Substitutions in a minibinder against NirD

The target is the nitrite reductase small subunit NirD from Actinomycetes.

Target sequence: MTLTADNPTLVDLAWTDVCSLTDLEPEWGEAALLDGRQLAVFRLWDDQVVITSNLDPRTGSAVISRGIVGTRSGCPTVASPLHKESYSLITGECFGNPDLRLQIYLARVVAGRVQVAL

Starting binder: GKSKEAKLIGQTPEFKKLRKKGNEYLKALFSGDPEKTAKAKEEILKELEKLPQSEQLLQERKLIYEEYKIILNQ

The two are predicted to dock like this:
């Protein structure tokens, strides 16, 4: 069994401000740029925030923020706009393709601010 | 900690209308309705022609063009 949830290091404990929660429309993603890294930022209906890499794992194209948010068996998902592969927003796993994984980053909302720990 | 701040792409007022049209295209594309998808694509192409050409927005505009080039050509 591989245990991969969070990888806390001194660098990963440094929270970086991204945006206000109100900058995000529920169930849509927005792209963010941080130190040359493109991130995808999702606000779910329950106002939880998920932050992923913006890079599509199949193609390397920076388009995940334009994916369609959905639900599969109670799990929040995002479907890539290119090949419509669906990824868990909890684990990053691709449904039906074990070779593909979307990178998930630690995210939190504090006092209405969305933050990421890389 | 770090003092750097992430920057959302396409959220400035100059790009907001394009982002809205992009969302409409994606909804149409995933719905499988070819007429709505084609109409929404036309609206995106019109908005891309209107994008501000200011030097201050150059990097953001380039990223947005690359994004739509990829998404619209699938």
């Amino acid at each position: 069994m591989t245990l991969t949830a969070d990888n806390p290091t001194l660098v990963d404990l440094a929270w970086t401000d991204v945006c206000s929660l109100t900058d995000l429309e529920p169930e849509w993603g927005e792209a963010a740029l941080l130190d040359g890294r493109q991130l995808a930022v999702f606000r779910l209906w329950d106002d939880q925030v998920v932050i992923t890499s913006n890079l599509d794992p199949r193609t390397g194209s920076a388009v995940i923020s334009r994916g369609i948010v959905g639900t599969r068996s109670g799990c929040p998902t995002v479907a890539s706009p290119l090949h419509k592969e669906s990824y868990s927003l909890i684990t990053g796993e691709c449904f039906g393709n074990p070779d593909l994984r979307l990178q998930i980053y630690l995210a939190r909302v504090v006092a209405g601010r969305v933050q990421v720990a890389l | 900690g770090k003092s750097k701040e992430a920057k959302l792409i396409g959220q400035t007022p100059e790009f907001k209308k394009l982002r809205k049209k992009g969302n409409e295209y994606l909804k149409a594309l995933f719905s499988g309705d070819p007429e709505k998808t084609a109409k929404a694509k036309e609206e995106i192409l019109k908005e891309l022609e209107k994008l501000p050409q200011s030097e201050q927005l150059l990097q953001e505009r380039k990223l947005i063009y690359e994004e739509y080039k990829i998404i619209l050509n699938q």

All structures and binding outcomes here are computed predictions, with no measurements behind them.

The first step changes Ile71 to His in the binder's third helix, where isoleucine rests against target Val63 and Arg66. Due to this substitution, the predicted interaction is undermined, and the starting design remains the running best. Histidine meets target Pro81 instead, and its polar ring probably suits the surface around Val63 less well.

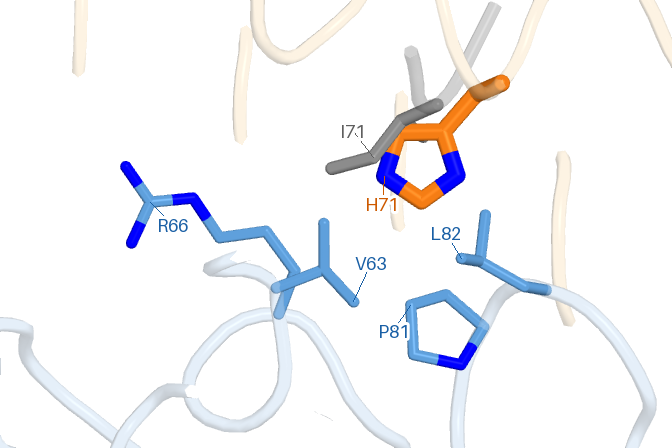
Ile71 to His, with the old side chain gray, the new one orange, and target Val63, Arg66, Pro81 and Leu82 blue. Here and below, any dashes link polar atoms that lie close in one sampled model; the text follows the consensus of the predictions, so the two can differ.

The next step changes Ile9 to His and Gln11 to Met in the binder's N-terminal loop. Ile9 touches target Ala31 and Leu33, while Gln11 hydrogen-bonds to target Glu30. Relative to the running best, this pair is predicted to bind far worse, and it is dropped. His9 keeps the backbone bond to Ala31 but loses Leu33, and Met11 touches Glu30 without a hydrogen bond. Either loss could contribute.

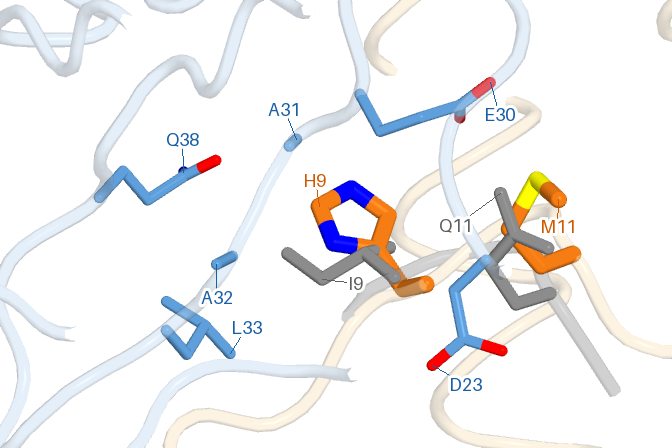
Ile9 to His and Gln11 to Met, near target Glu30, Ala31 and Leu33.

In the binder's first helix, Asn23 to Arg accompanies Phe30 to Tyr. Asn23 touches target Trp28 and hydrogen-bonds to target Arg66; Phe30 lies against target Ile68, Ala79, Pro81 and Lys84. Introducing both leaves predicted affinity about unchanged, and neither is kept. Arg23 forms a salt bridge with target Glu25, while Tyr30 trades Ala79 and Pro81 for a hydrogen bond to the backbone of target Ser80. Gains and losses may cancel.

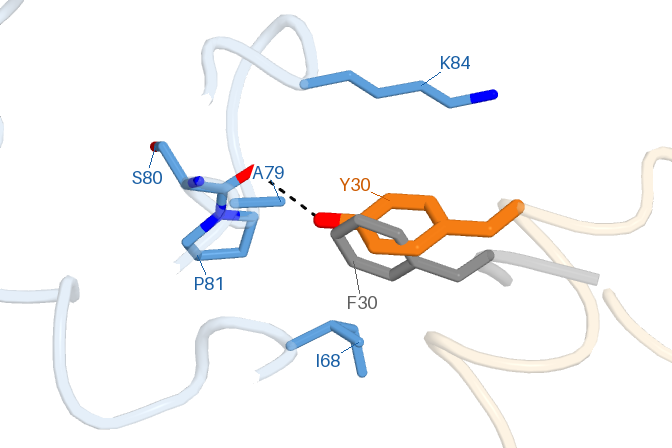
Phe30 to Tyr, near target Ile68, Ser80 and Lys84.

Gln11 to His replaces the binder's hydrogen-bond partner for target Glu30. The modelled interaction is essentially undisturbed, and glutamine stays. Histidine also hydrogen-bonds to Glu30, which probably lets it fill the same role.

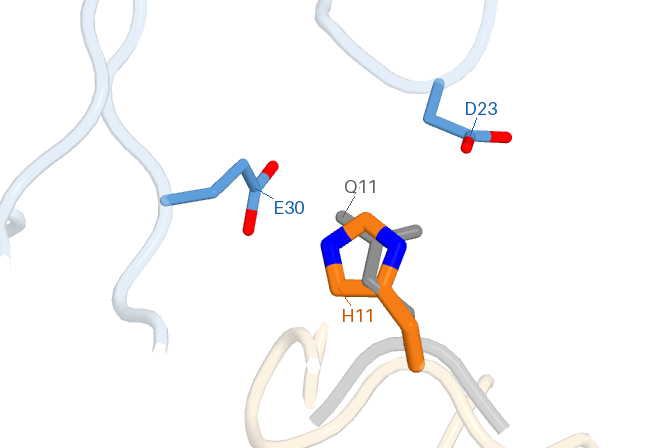
Gln11 to His, near target Asp23 and Glu30.

Phe30 to Ile removes the binder's ring from target Ile68, Ala79, Pro81 and Lys84. Relative to the running best, this variant is predicted to bind worse, and it is set aside. Isoleucine reaches only Ile68, suggesting that it takes a broad aromatic side chain to span this patch.

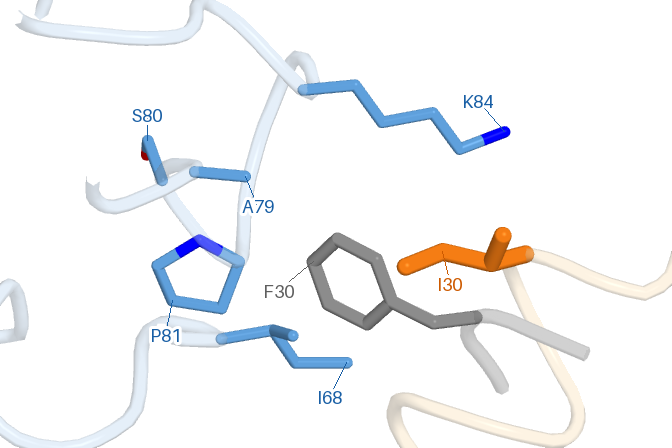
Phe30 to Ile, near target Ile68, Ala79, Pro81 and Lys84.

Leu8 to Ile and Ile9 to Glu come together in the binder's loop. Leu8 touches target Cys19 and Asp23, and Ile9 touches target Ala31 and Leu33. Introducing the pair greatly decreases predicted affinity, and it is discarded. Ile8 exchanges Asp23 for target Glu30, while Glu9 retains only its backbone bond to Ala31. A carboxylate on a nonpolar patch is a likely cost, although the two effects are not separated.

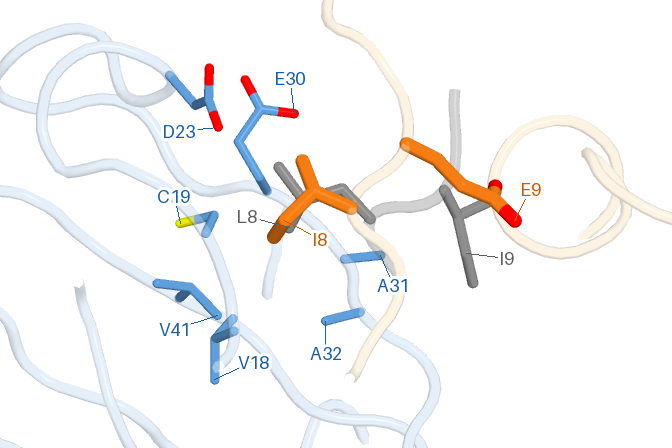
Leu8 to Ile and Ile9 to Glu, near target Cys19, Asp23, Glu30 and Ala31.

Lys2 to Val alters a residue near the binder's N-terminus that has no lasting contact with the target. Due to this substitution, the predicted interaction is reinforced, and the variant becomes the running best. Val2 finds no steady partner either, but the first helix changes its contacts. Binder Arg19 gains target Trp28, binder Leu26 leaves target Arg66 for Ile68 and Pro81, and binder Asn23 and Lys27 lose Arg66 and Trp28, respectively. The contacts do not explain how position 2 brings this about.

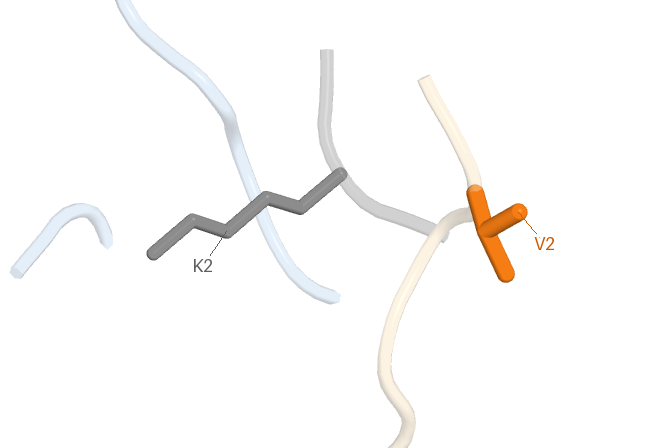
Lys2 to Val, with the old binder laid onto the new pose and no target residue close enough to draw.

Glu5 to Leu changes a binder loop residue that only grazes target Thr16, Asp17 and Leu34. Relative to the running best, the variant is expected to bind worse, so glutamate stays. Leucine is just as peripheral, but the first helix reverts to its earlier contacts. That reversal may matter, though no local cause is evident.

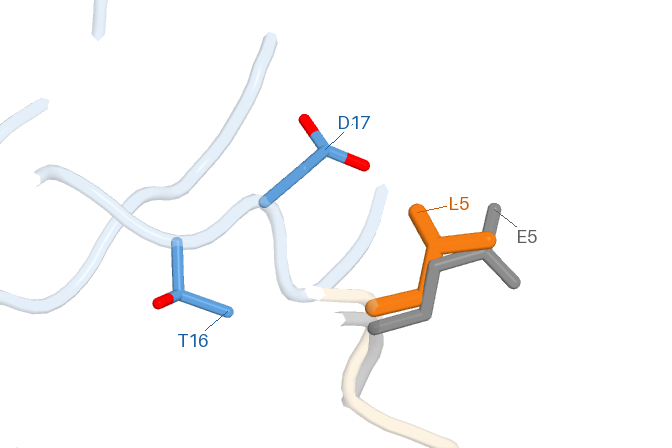
Glu5 to Leu, near target Thr16 and Asp17.

Ile64 to Thr falls in the binder's third helix, at a site that brushes target Arg66. Introducing it leaves predicted affinity about unchanged, and it is not kept. Threonine makes equally faint contact, so this position probably contributes little.

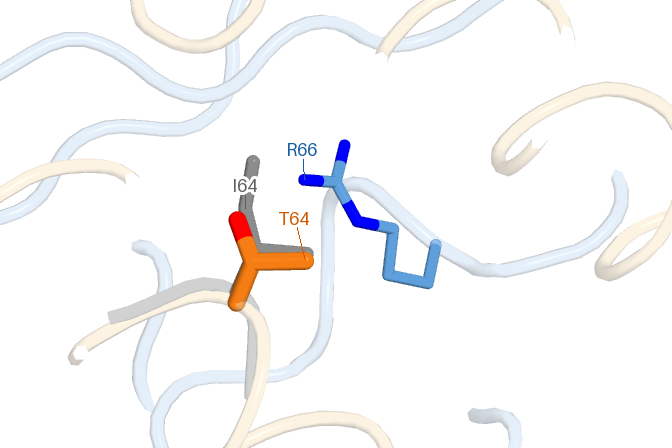
Ile64 to Thr, near target Arg66.

Val2 to Asn is now paired with Glu5 to Leu. Binder Val2 has no steady partner, and Glu5 skims target Thr16, Asp17 and Leu34. Due to this pair, the modelled interaction is undermined, and the running best stands. Neither new residue engages firmly, binder Lys4 loses its salt bridge to target Asp35, and the first helix largely reverts. Leu5, already unfavorable alone, could account for the result.

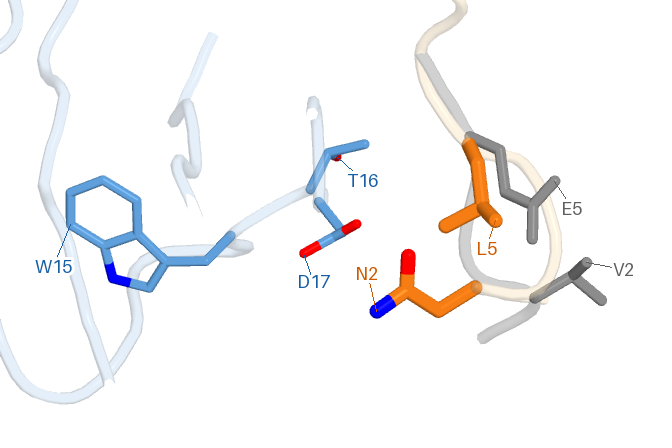
Glu5 to Leu and Val2 to Asn, with target Trp15, Thr16 and Asp17.

Asn23 to Arg is next made alone, where the binder's asparagine now only brushes target Ile68. Relative to the running best, it is predicted to bind worse, and it is dropped. Arginine reaches target Glu25 and Trp28 and forms a salt bridge with target Glu30, but binder Arg19 loses contact with target Trp28 and Arg66. The binder's neighboring arginines may compete for the same surface in this setting.

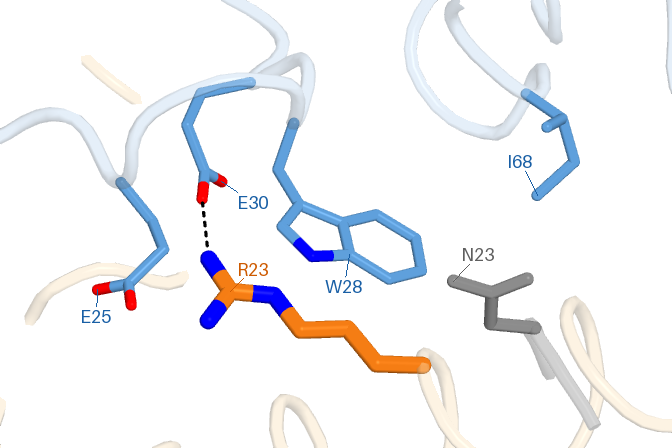
Asn23 to Arg, near target Glu25, Trp28, Glu30 and Ile68.

Leu26 to Val shortens a binder side chain seated on target Ile68 and Pro81. Introducing it leaves computed affinity much the same, and leucine stays. Valine retains both partners, so a smaller hydrophobic group appears sufficient.

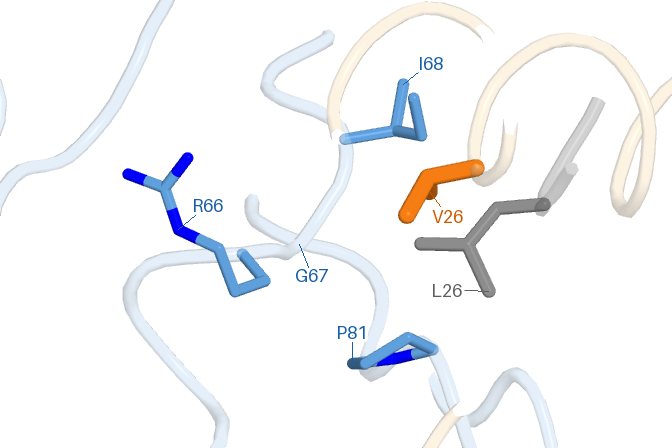
Leu26 to Val, near target Arg66, Ile68 and Pro81.

The next step combines Asn23 to Arg with Glu67 to Ser. Binder Asn23 grazes target Ile68, and Glu67, in the third helix, forms a salt bridge with target Arg66. Due to these substitutions, the predicted interaction is reinforced, and both enter the running best. Arg23 lies against target Trp28, and Ser67 makes only light contact, while binder Leu63 gains target Gln38 and binder Tyr68 gains Arg66. Since Arg23 alone ranks worse on the same background, serine makes the difference here, perhaps by letting the helix settle closer. Its effect without Arg23 is untested.

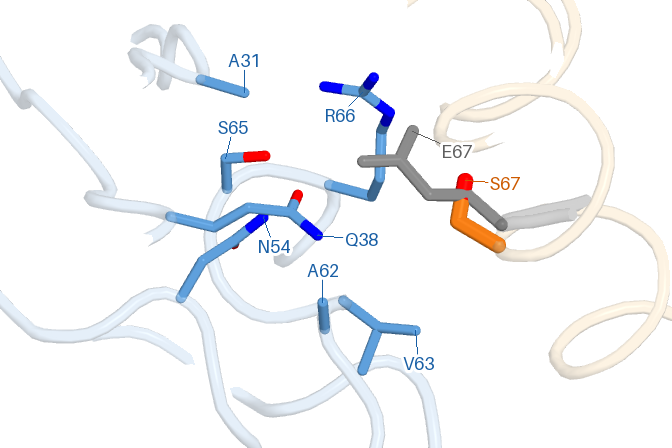
Glu67 to Ser, near target Gln38, Ala62, Val63 and Arg66.

Val2 to Asn now accompanies Lys7 to Arg. Binder Val2 lacks a steady partner, while Lys7 shares a backbone hydrogen bond with target Leu33. Relative to the running best, the pair is expected to bind about the same, and it is not kept. Arg7 preserves the backbone bond. Tolerance of Asn2 suggests that the earlier gain owes more to removing lysine than to adding valine.

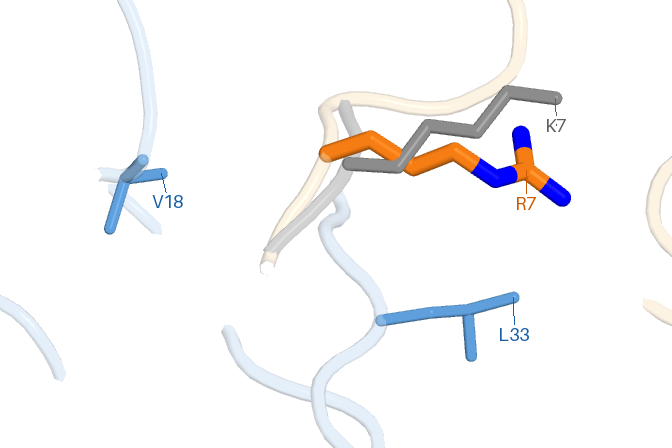
Lys7 to Arg, near target Val18 and Leu33.

Lys7 to Arg is then paired with Lys27 to Arg. Binder Lys7 bonds to the backbone of target Leu33, and Lys27 lightly meets target Ile68. Introducing both leaves predicted affinity about unchanged, and the lysines stay. Arg27 rests more fully on Ile68, while binder Ala6 gains target Leu34 but loses its backbone bond to target Asp17, apparently an even exchange.

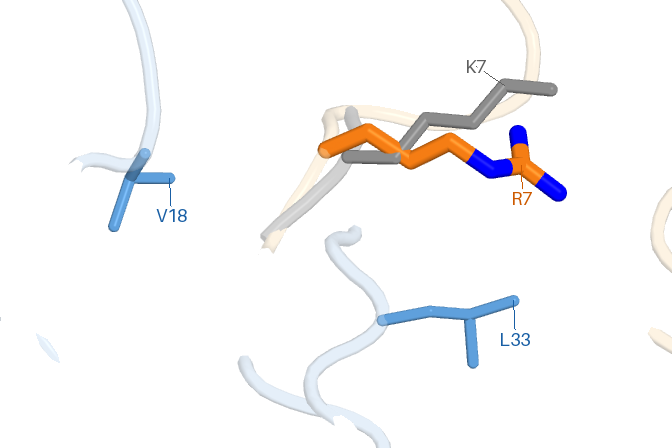
Lys7 to Arg, with target Val18 and Leu33.

Lys7 to Arg is also made alone, at the binder's backbone link to target Leu33. The modelled interaction is essentially undisturbed, and the running best stands. The link persists, probably because main-chain bonding depends little on which basic side chain is attached.

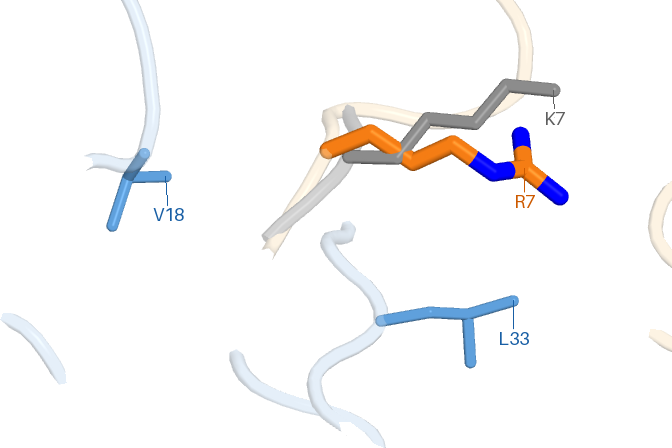
Lys7 to Arg, beside target Val18 and Leu33.

Ala6 to Val and Ile9 to Met alter the binder's loop together. Ala6 touches target Val18 and bonds to the backbone of target Asp17; Ile9 covers target Ala31 and Leu33. Relative to the running best, the pair is predicted to bind about the same, and it is not adopted. Val6 gains target Leu34 but loses the Asp17 bond. Met9 preserves the isoleucine's contacts, unlike histidine or glutamate, consistent with a nonpolar preference here.

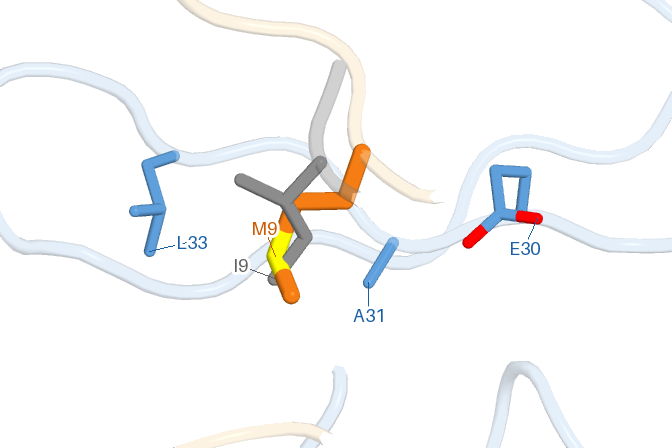
Ile9 to Met, near target Glu30, Ala31 and Leu33.

Glu5 to Asn removes a binder charge at the fringe of target Thr16, Asp17 and Leu34. Introducing it leaves predicted affinity about unchanged, and glutamate stays. Asparagine remains peripheral, suggesting that the charge is dispensable when the residue stays polar.

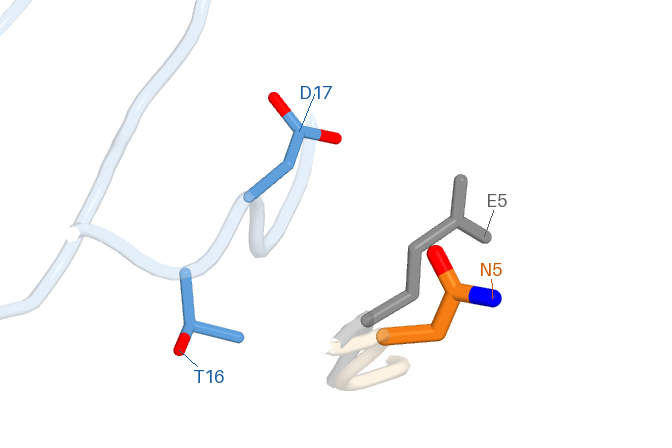
Glu5 to Asn, near target Thr16 and Asp17.

The overall best carries Lys2 to Val, Asn23 to Arg and Glu67 to Ser. It is predicted to bind far better than the start, with a confidently modelled interface.

Final binder: GVSKEAKLIGQTPEFKKLRKKGREYLKALFSGDPEKTAKAKEEILKELEKLPQSEQLLQERKLIYESYKIILNQ

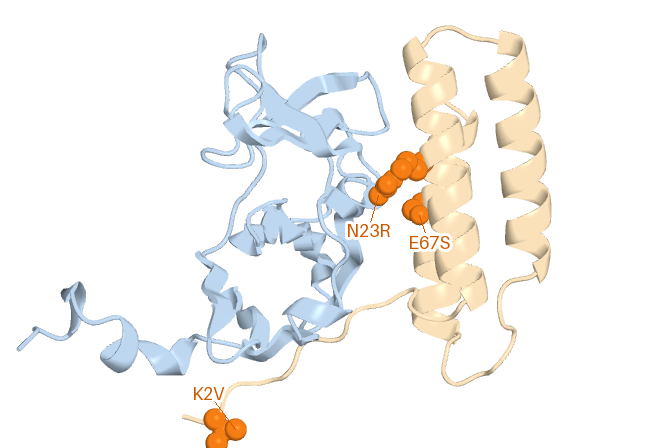
The final complex, with the target pale blue, the binder pale orange and side chains that differ from the start as orange spheres.

Against NirD, the predictions favor an extended binder segment whose positions 6, 7 and 9 make backbone hydrogen bonds to target Asp17, Leu33 and Ala31. Position 9 appears to want isoleucine or methionine, and position 11 accepts glutamine or histidine facing target Glu30. In the first helix, they favor an aromatic ring at 30 and an aliphatic group at 26 around target Ile68, with long basic side chains at 19, 20 and 23 lying against target Trp28, though Arg23 is part of a gain only alongside the small Ser67. In the third helix, Ile71 suits target Val63, while Leu63, Tyr68 and Ile70 add contacts not probed by substitution. The predictions disfavor Lys2, Leu5, Ile30 and His71 in the binder and, most strongly, the paired substitutions that put a polar or charged residue at position 9.